# Mutating a minibinder against an LprI-like protein from Duganella

The target was a lysozyme inhibitor LprI-like N-terminal domain-containing protein from Duganella.

Target sequence: MSRPLSAFTFALVLVLGAGSAHARDCATATSTRDMNACAAGTQKAAEDRLNTEYQRVRDTLDRGAIRTQFVAAQRLWIKFREADCKTVLALYGTGSARTVMYLGCMQDRAETRTRELERFTGPG

Starting binder: MTREELKRIKREYQEMLSFLFKQIQSLRALGKENPDNAELIRSIRLGAERTFRKVDIQSQKVKDLLNQ

Predicted starting complex, target first:
Amino acid sequence: MSRPLSAFTFALVLVLGAGSAHARDCATATSTRDMNACAAGTQKAAEDRLNTEYQRVRDTLDRGAIRTQFVAAQRLWIKFREADCKTVLALYGTGSARTVMYLGCMQDRAETRTRELERFTGPG
Amino acid sequence: MTREELKRIKREYQEMLSFLFKQIQSLRALGKENPDNAELIRSIRLGAERTFRKVDIQSQKVKDLLNQ
Repeated sequence: MSRPLSAFTFALVLVLGAGSAHARDCATATSTRDMNACAAGTQKAAEDRLNTEYQRVRDTLDRGAIRTQFVAAQRLWIKFREADCKTVLALYGTGSARTVMYLGCMQDRAETRTRELERFTGPG
Repeated sequence: MTREELKRIKREYQEMLSFLFKQIQSLRALGKENPDNAELIRSIRLGAERTFRKVDIQSQKVKDLLNQ
């Protein structure tokens, strides 16, 4: 019966202070318009993080063959993501959920690529 | 998605695979020629290899749809 408040309160505070925050508004969005707006916001945030990490790595590279190959690899990855997420939408998207599914695909691929680019840290 | 759109996407994937294969080969050579940067070049190569595998998987799905 008697341990509800101190454990819950302490654990809740730690989770809020330590975790990767997700927008709670996205978890409660119910209309198509609200779900699309939430998906656009989270996709934009992921896109901004990807562009920041890409630029960080690119700017650490001297002009030459290594930088040229890095830029080319990112351009090919961008083309793949476009084709991949359009294909996912065409194969699996239904009606009013199409926009959310496309933006979710774009976000997921951006987040995965950002983690890959973080491994491109300099000579070590 | 129409059959013509699937054929176009298949061609795009085939072009991507070709470019990625050439890039991976170039990065292997560059890594051997630049030992001071070998880990960085390896990271770029492994990223291109991951992209190649993802394109290959999606390319096979499109080929399967065209063969129905």

All structures and binding changes here were predicted by computer, and none was measured experimentally.

## S43L and R50S

Both positions lay in the binder's second helix, with no dependable contacts because the starting design could not be placed reliably. The mutant was predicted to bind far better and became the working design. L43 rested against target F120, and S50 hydrogen-bonded to target E116. A new hydrophobic contact and a compact polar partner may both have helped.

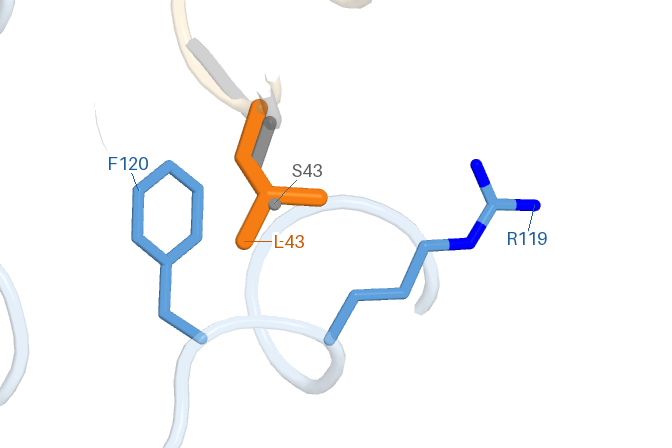
S43L near target R119 and F120, with the old side chain gray, the new one orange and target residues blue. These views use one predicted model apiece and draw its polar contacts as dashes; the text goes by what most predictions agree on, which may be fewer bonds.

## Y13T and L27V

In the binder's first helix, Y13 touched target A83 and L27 touched target Q69. Together the mutations were predicted to diminish binding sharply. No reliable complex emerged, perhaps because the shorter, β-branched side chains fell short of the target.

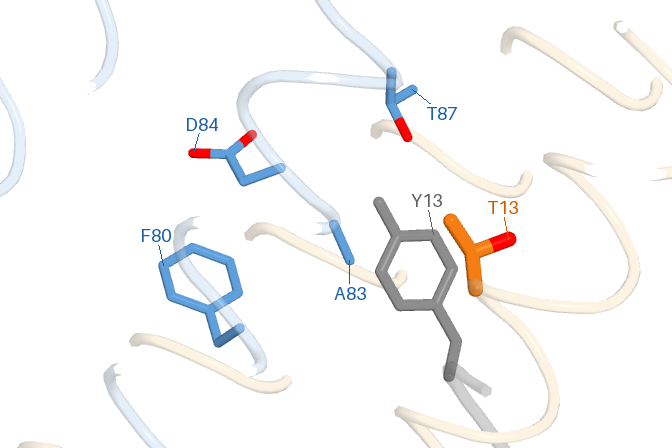
Y13T with target F80, A83, D84 and T87.

## L30P

Binder L30, in the first helix, lay against target A65 and I66. Predicted binding was much worse with proline, and the binder lost its defined position. Proline lacks a backbone NH and probably distorted the helix while removing leucine's contacts.

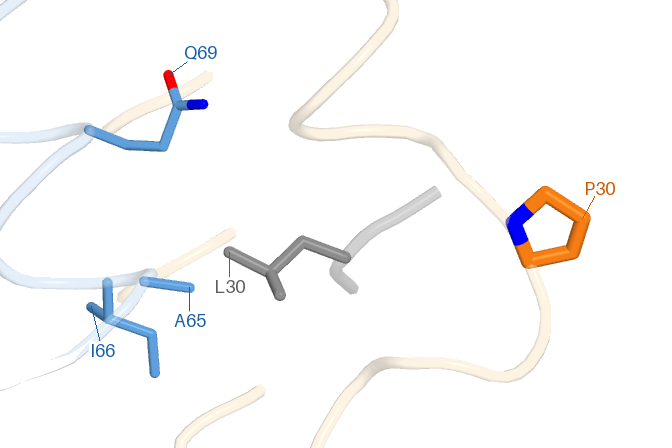
L30P overlaid on the working design's pose, beside target A65, I66 and Q69.

## S26Q and S50D

Binder S26 grazed target Q69, while S50 hydrogen-bonded to target E116. This mutant was predicted to bind worse. Q26 hydrogen-bonded to Q69, and binder Y13 and L65 gained contacts, but D50 put a negative charge beside E116. That repulsion plausibly outweighed the gains.

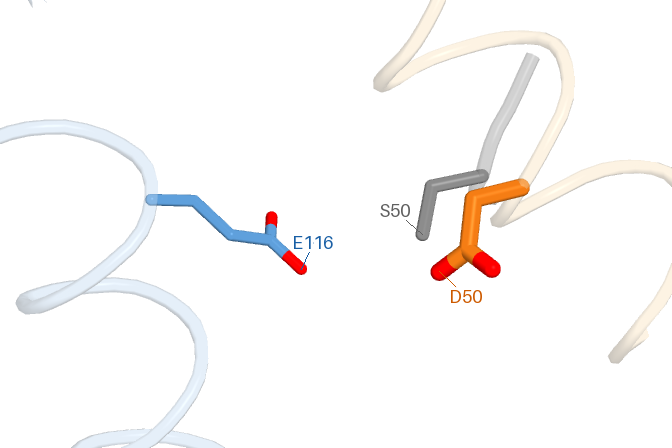
S50D beside target E116.

## F19L and L30Q

On the first helix, binder F19 met target L76, and L30 covered target A65 and I66. A large drop in binding was predicted, with no settled arrangement. Shrinking one hydrophobic side chain and making another polar may each have contributed.

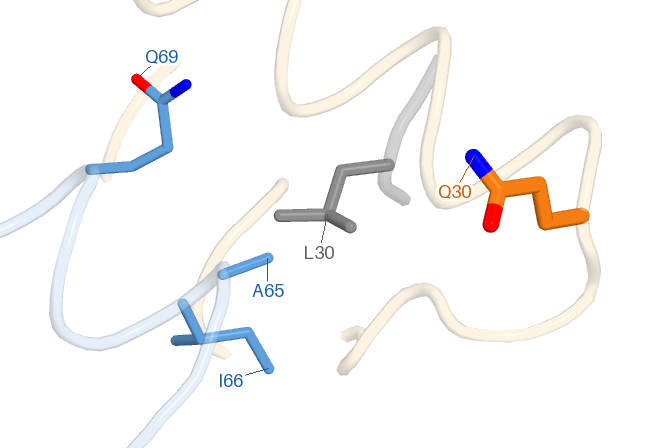
L30Q superposed on the working design's pose, near target A65, I66 and Q69.

## K54G

From the second helix, binder K54 leaned on target F80 and formed a salt bridge with target E116. Glycine was predicted to diminish binding. The bridge vanished and F80 was only brushed, suggesting that lysine supplied both useful charge and nonpolar surface. Glycine also tends to destabilize helices.

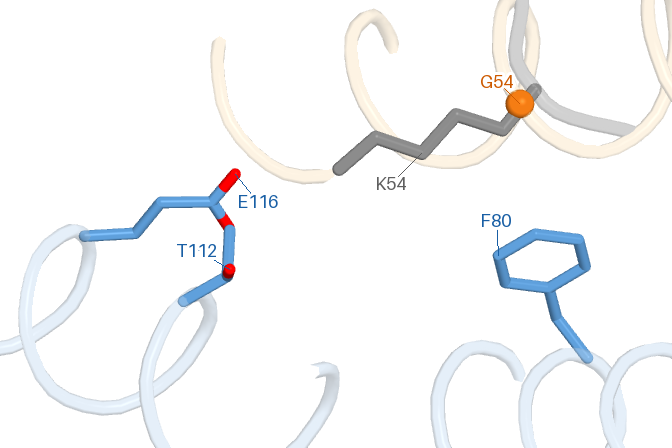
K54G with target F80, T112 and E116.

## M1S and S50L

The binder's N-terminal M1 touched target A90, and S50 hydrogen-bonded to target E116. The pair was predicted to bind far worse. S1 made no lasting contact, although binder T2 picked up A90. L50 pressed against E116 without a hydrogen bond, and binder L40 and I44 lost target F120. Leucine may have suited the carboxylate poorly and shifted the helix.

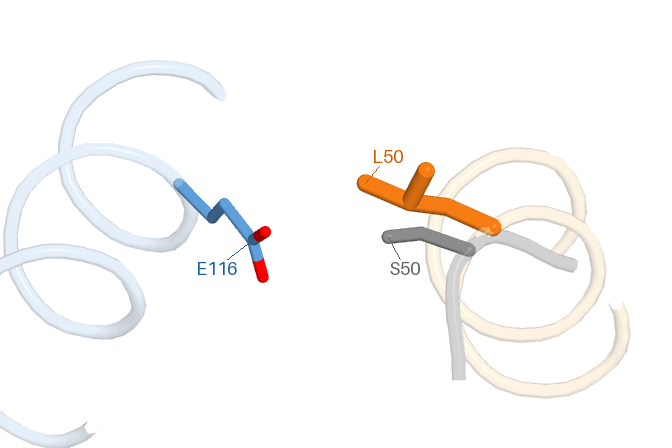
S50L next to target E116.

## L30N and L40Y

Binder L30 contacted target A65 and I66, while L40, in the second helix, contacted target L61 and F120. Predicted binding fell steeply, and the docking became uncertain. A polar amide and a bulky phenol likely matched this hydrophobic patch less well than the leucines.

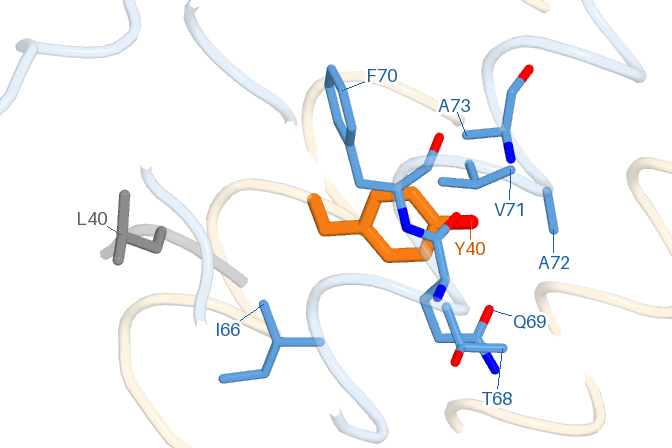
L40Y placed on the working design's pose, near target I66 and T68 through A73.

## F19W and L43I

Binder F19 sat against target L76, and L43 against target F120. The mutant was predicted to bind much worse and had no dependable placement. Both replacements were hydrophobic, so a larger ring or altered branching may have spoiled the fit.

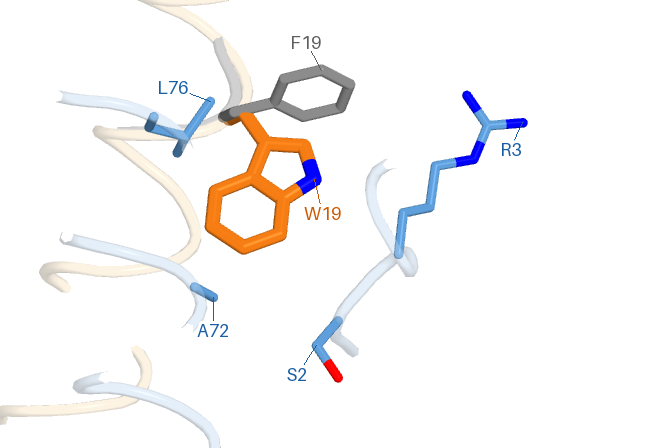
F19W with target S2, R3, A72 and L76.

## M1I and L27Y

Binder M1 reached target A90, and L27 lay along target Q69. These mutations were predicted to diminish binding greatly, leaving the complex ill-defined. Tyrosine may have crowded the interface, though its effect could not be separated from that of M1I.

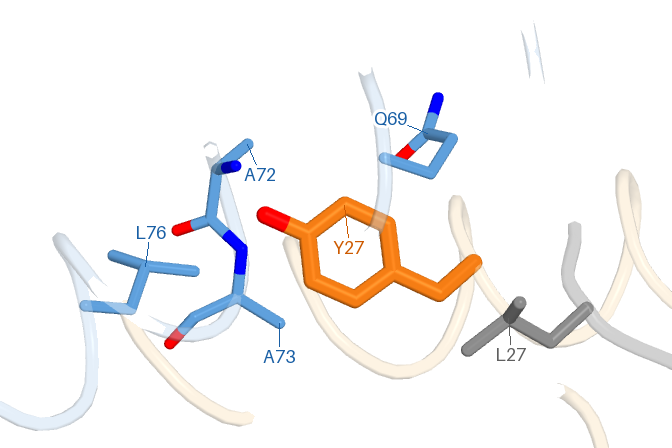
L27Y with target Q69, A72, A73 and L76.

## L30W and I44Y

Binder L30 faced target A65 and I66, and I44, on the second helix, nestled against target F70 and F120. Binding was predicted to be far worse. No convincing arrangement remained, possibly because the aromatic rings exceeded the available space.

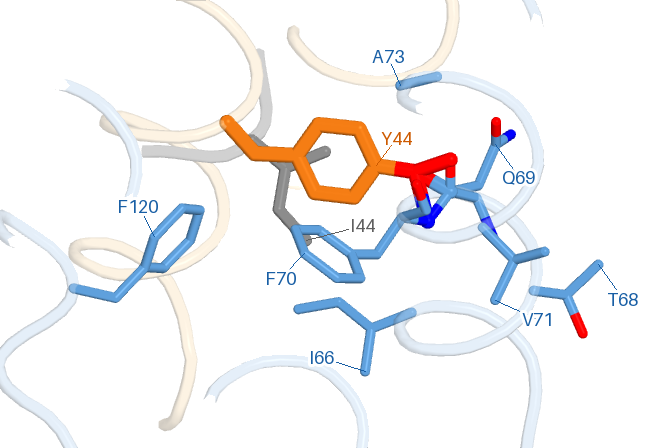
I44Y among target residues including I66, F70, A73 and F120.

## M16I

Midway along the first helix, binder M16 contacted target K79 and F80. Isoleucine was predicted to boost binding, and this mutant became the working design. I16 kept K79 but lost F80, as did binder Q58, while binder L65 gained target L91. These contacts did not clearly explain the improvement.

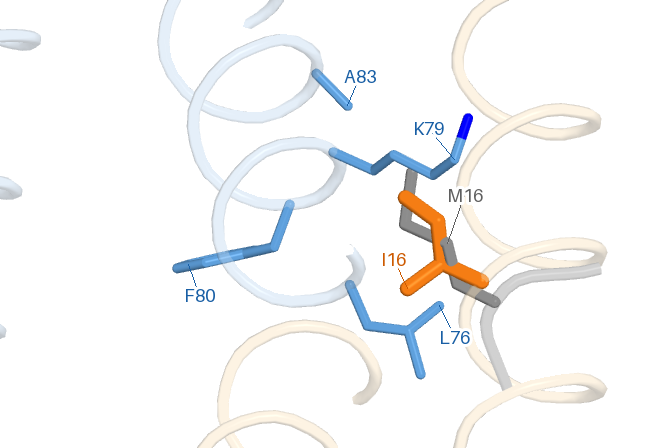
M16I with target L76, K79, F80 and A83.

## R8F and I41L

Binder R8, in the first helix, sat near the like-charged target K86, and I41, in the second, touched target I66. The mutant was predicted to bind far worse. F8 found no stable partner, and L41 kept I66, but binder L40 lost I66 and binder L65 lost target L91. Disturbed packing may have cost more than relieving the repulsion gained.

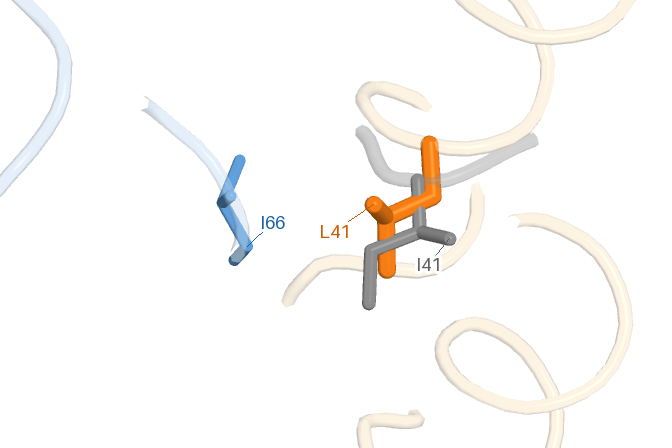
I41L beside target I66.

## N37L

In the loop between the binder's helices, N37 touched target I66. Leucine was predicted to diminish binding markedly. L37 contacted target R63 and I66, binder N34 and D36 gained a hydrogen bond and a salt bridge to R63, and binder L40 lost I66. The contacts alone did not account for the drop, though asparagine may have helped shape the turn.

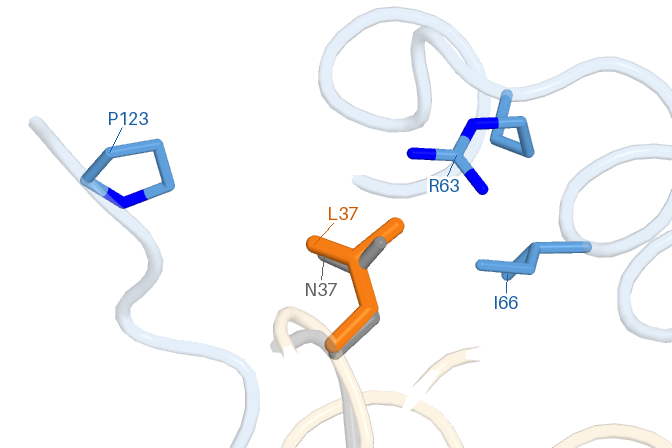
N37L with target R63, I66 and P123.

## I9V and L30I

Binder I9, early in the first helix, lay on target K86 and T87, and L30 on target A65 and I66. Much worse binding was predicted. V9 only skimmed T87, and I30 met target Q69 in place of A65 and I66. Even these conservative swaps apparently loosened both ends of the helix.

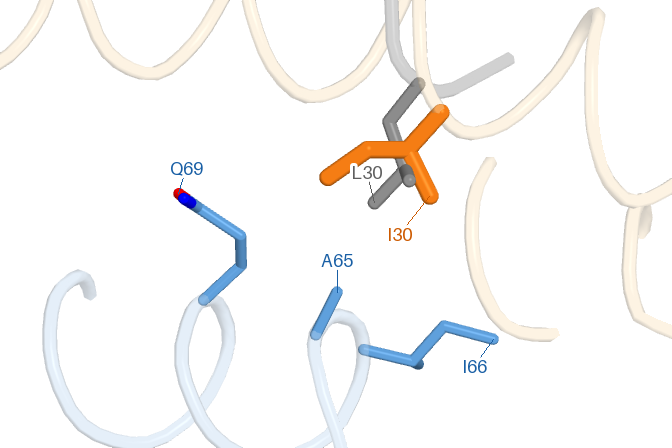
L30I with target A65, I66 and Q69.

## Q23Y and L43W

In the first helix, binder Q23 hydrogen-bonded to the side chain and backbone of target Q69 and touched target A72, A73 and L76. Binder L43 met target F120. The mutant was predicted to bind far worse, with no trustworthy orientation. Either large ring could have held the surfaces apart.

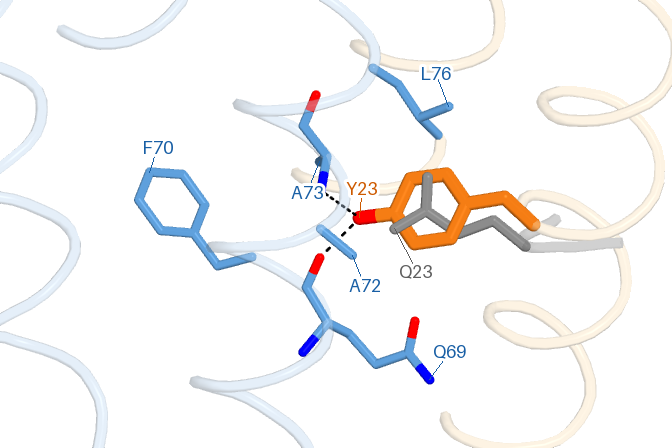
Q23Y with target Q69, F70, A72, A73 and L76.

## V55E and L65I

Along the second helix, binder V55 contacted target F80, and L65 contacted target L91. Predicted binding declined heavily, and the binder's placement became unreliable. Burying a charge against F80 was a plausible cause, although L65I may have contributed.

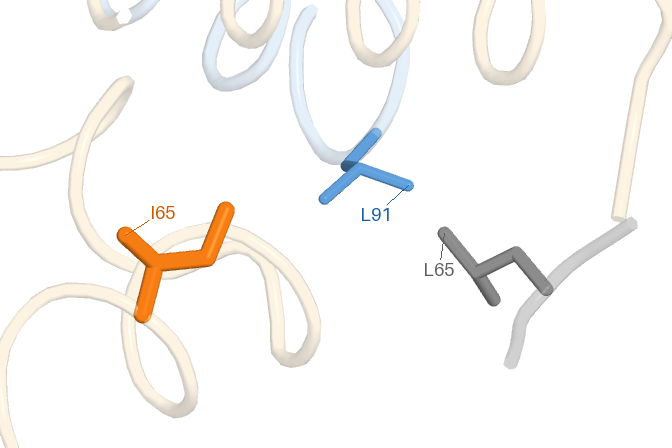
L65I overlaid on the working design's pose, beside target L91.

## Q23L and V55A

Binder Q23 hydrogen-bonded to target Q69 and bordered target A72, A73 and L76, while V55 touched target F80. The pair was predicted to boost binding and was carried forward. L23 gave up the hydrogen bonds and fitted against Q69, A72, A73 and L76, and A55 retained F80. Binder I16 regained F80, binder Q58 hydrogen-bonded to target D84, and binder K61 reached target L91. Leucine probably suited this largely nonpolar site, and alanine may have let the helix settle closer, but neither was tested alone.

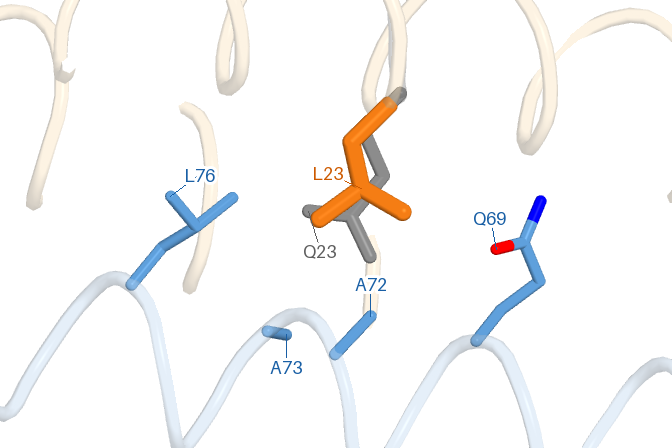
Q23L with target Q69, A72, A73 and L76.

## The final design

The best design combined M16I, Q23L, S43L, R50S and V55A. It had a confidently modelled interface and was predicted to bind far better than the start.

Final binder: MTREELKRIKREYQEILSFLFKLIQSLRALGKENPDNAELIRLIRLGAESTFRKADIQSQKVKDLLNQ

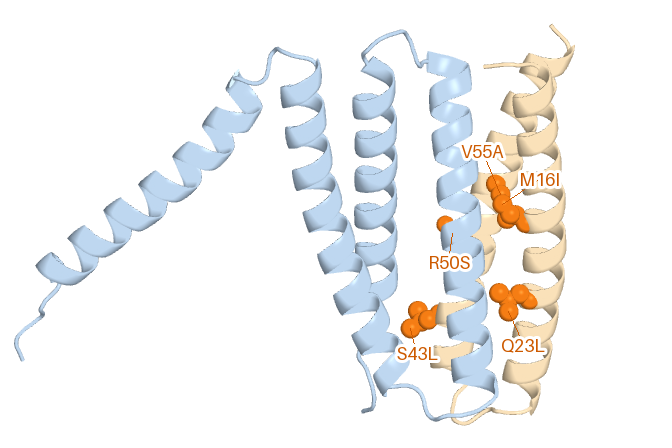
The final complex, with the target pale blue, the binder pale orange and side chains that differ from the start as orange spheres.

## What this target wants

The predictions favored medium-sized aliphatic side chains at binder L30, L40, I41, L43 and I44, covering target L61, A65, I66, F70 and F120. Further along, binder F19, L20, L23 and L27 supplied hydrophobic cover from target Q69 to L76. Target F80 was surrounded by binder Y13, I16, T51, K54 and a small A55, while binder M1 and L65 covered the end near target A90 and L91.

The favored polar partners were a small hydroxyl at binder 50 and lysine at 54 for target E116, glutamate at 12 for target K86, glutamine at 58 for target D84, and tyrosine at 13 for target T87 and the nearby backbone. Asparagine was preferred to leucine at loop position 37.

The predictions argued against replacing binder L30, adding bulky aromatics at closely fitted sites, placing acids near target E116 or F80, and putting proline or glycine at helical contacts. Most of these warnings came from paired mutations, so the blame on any one residue remained tentative.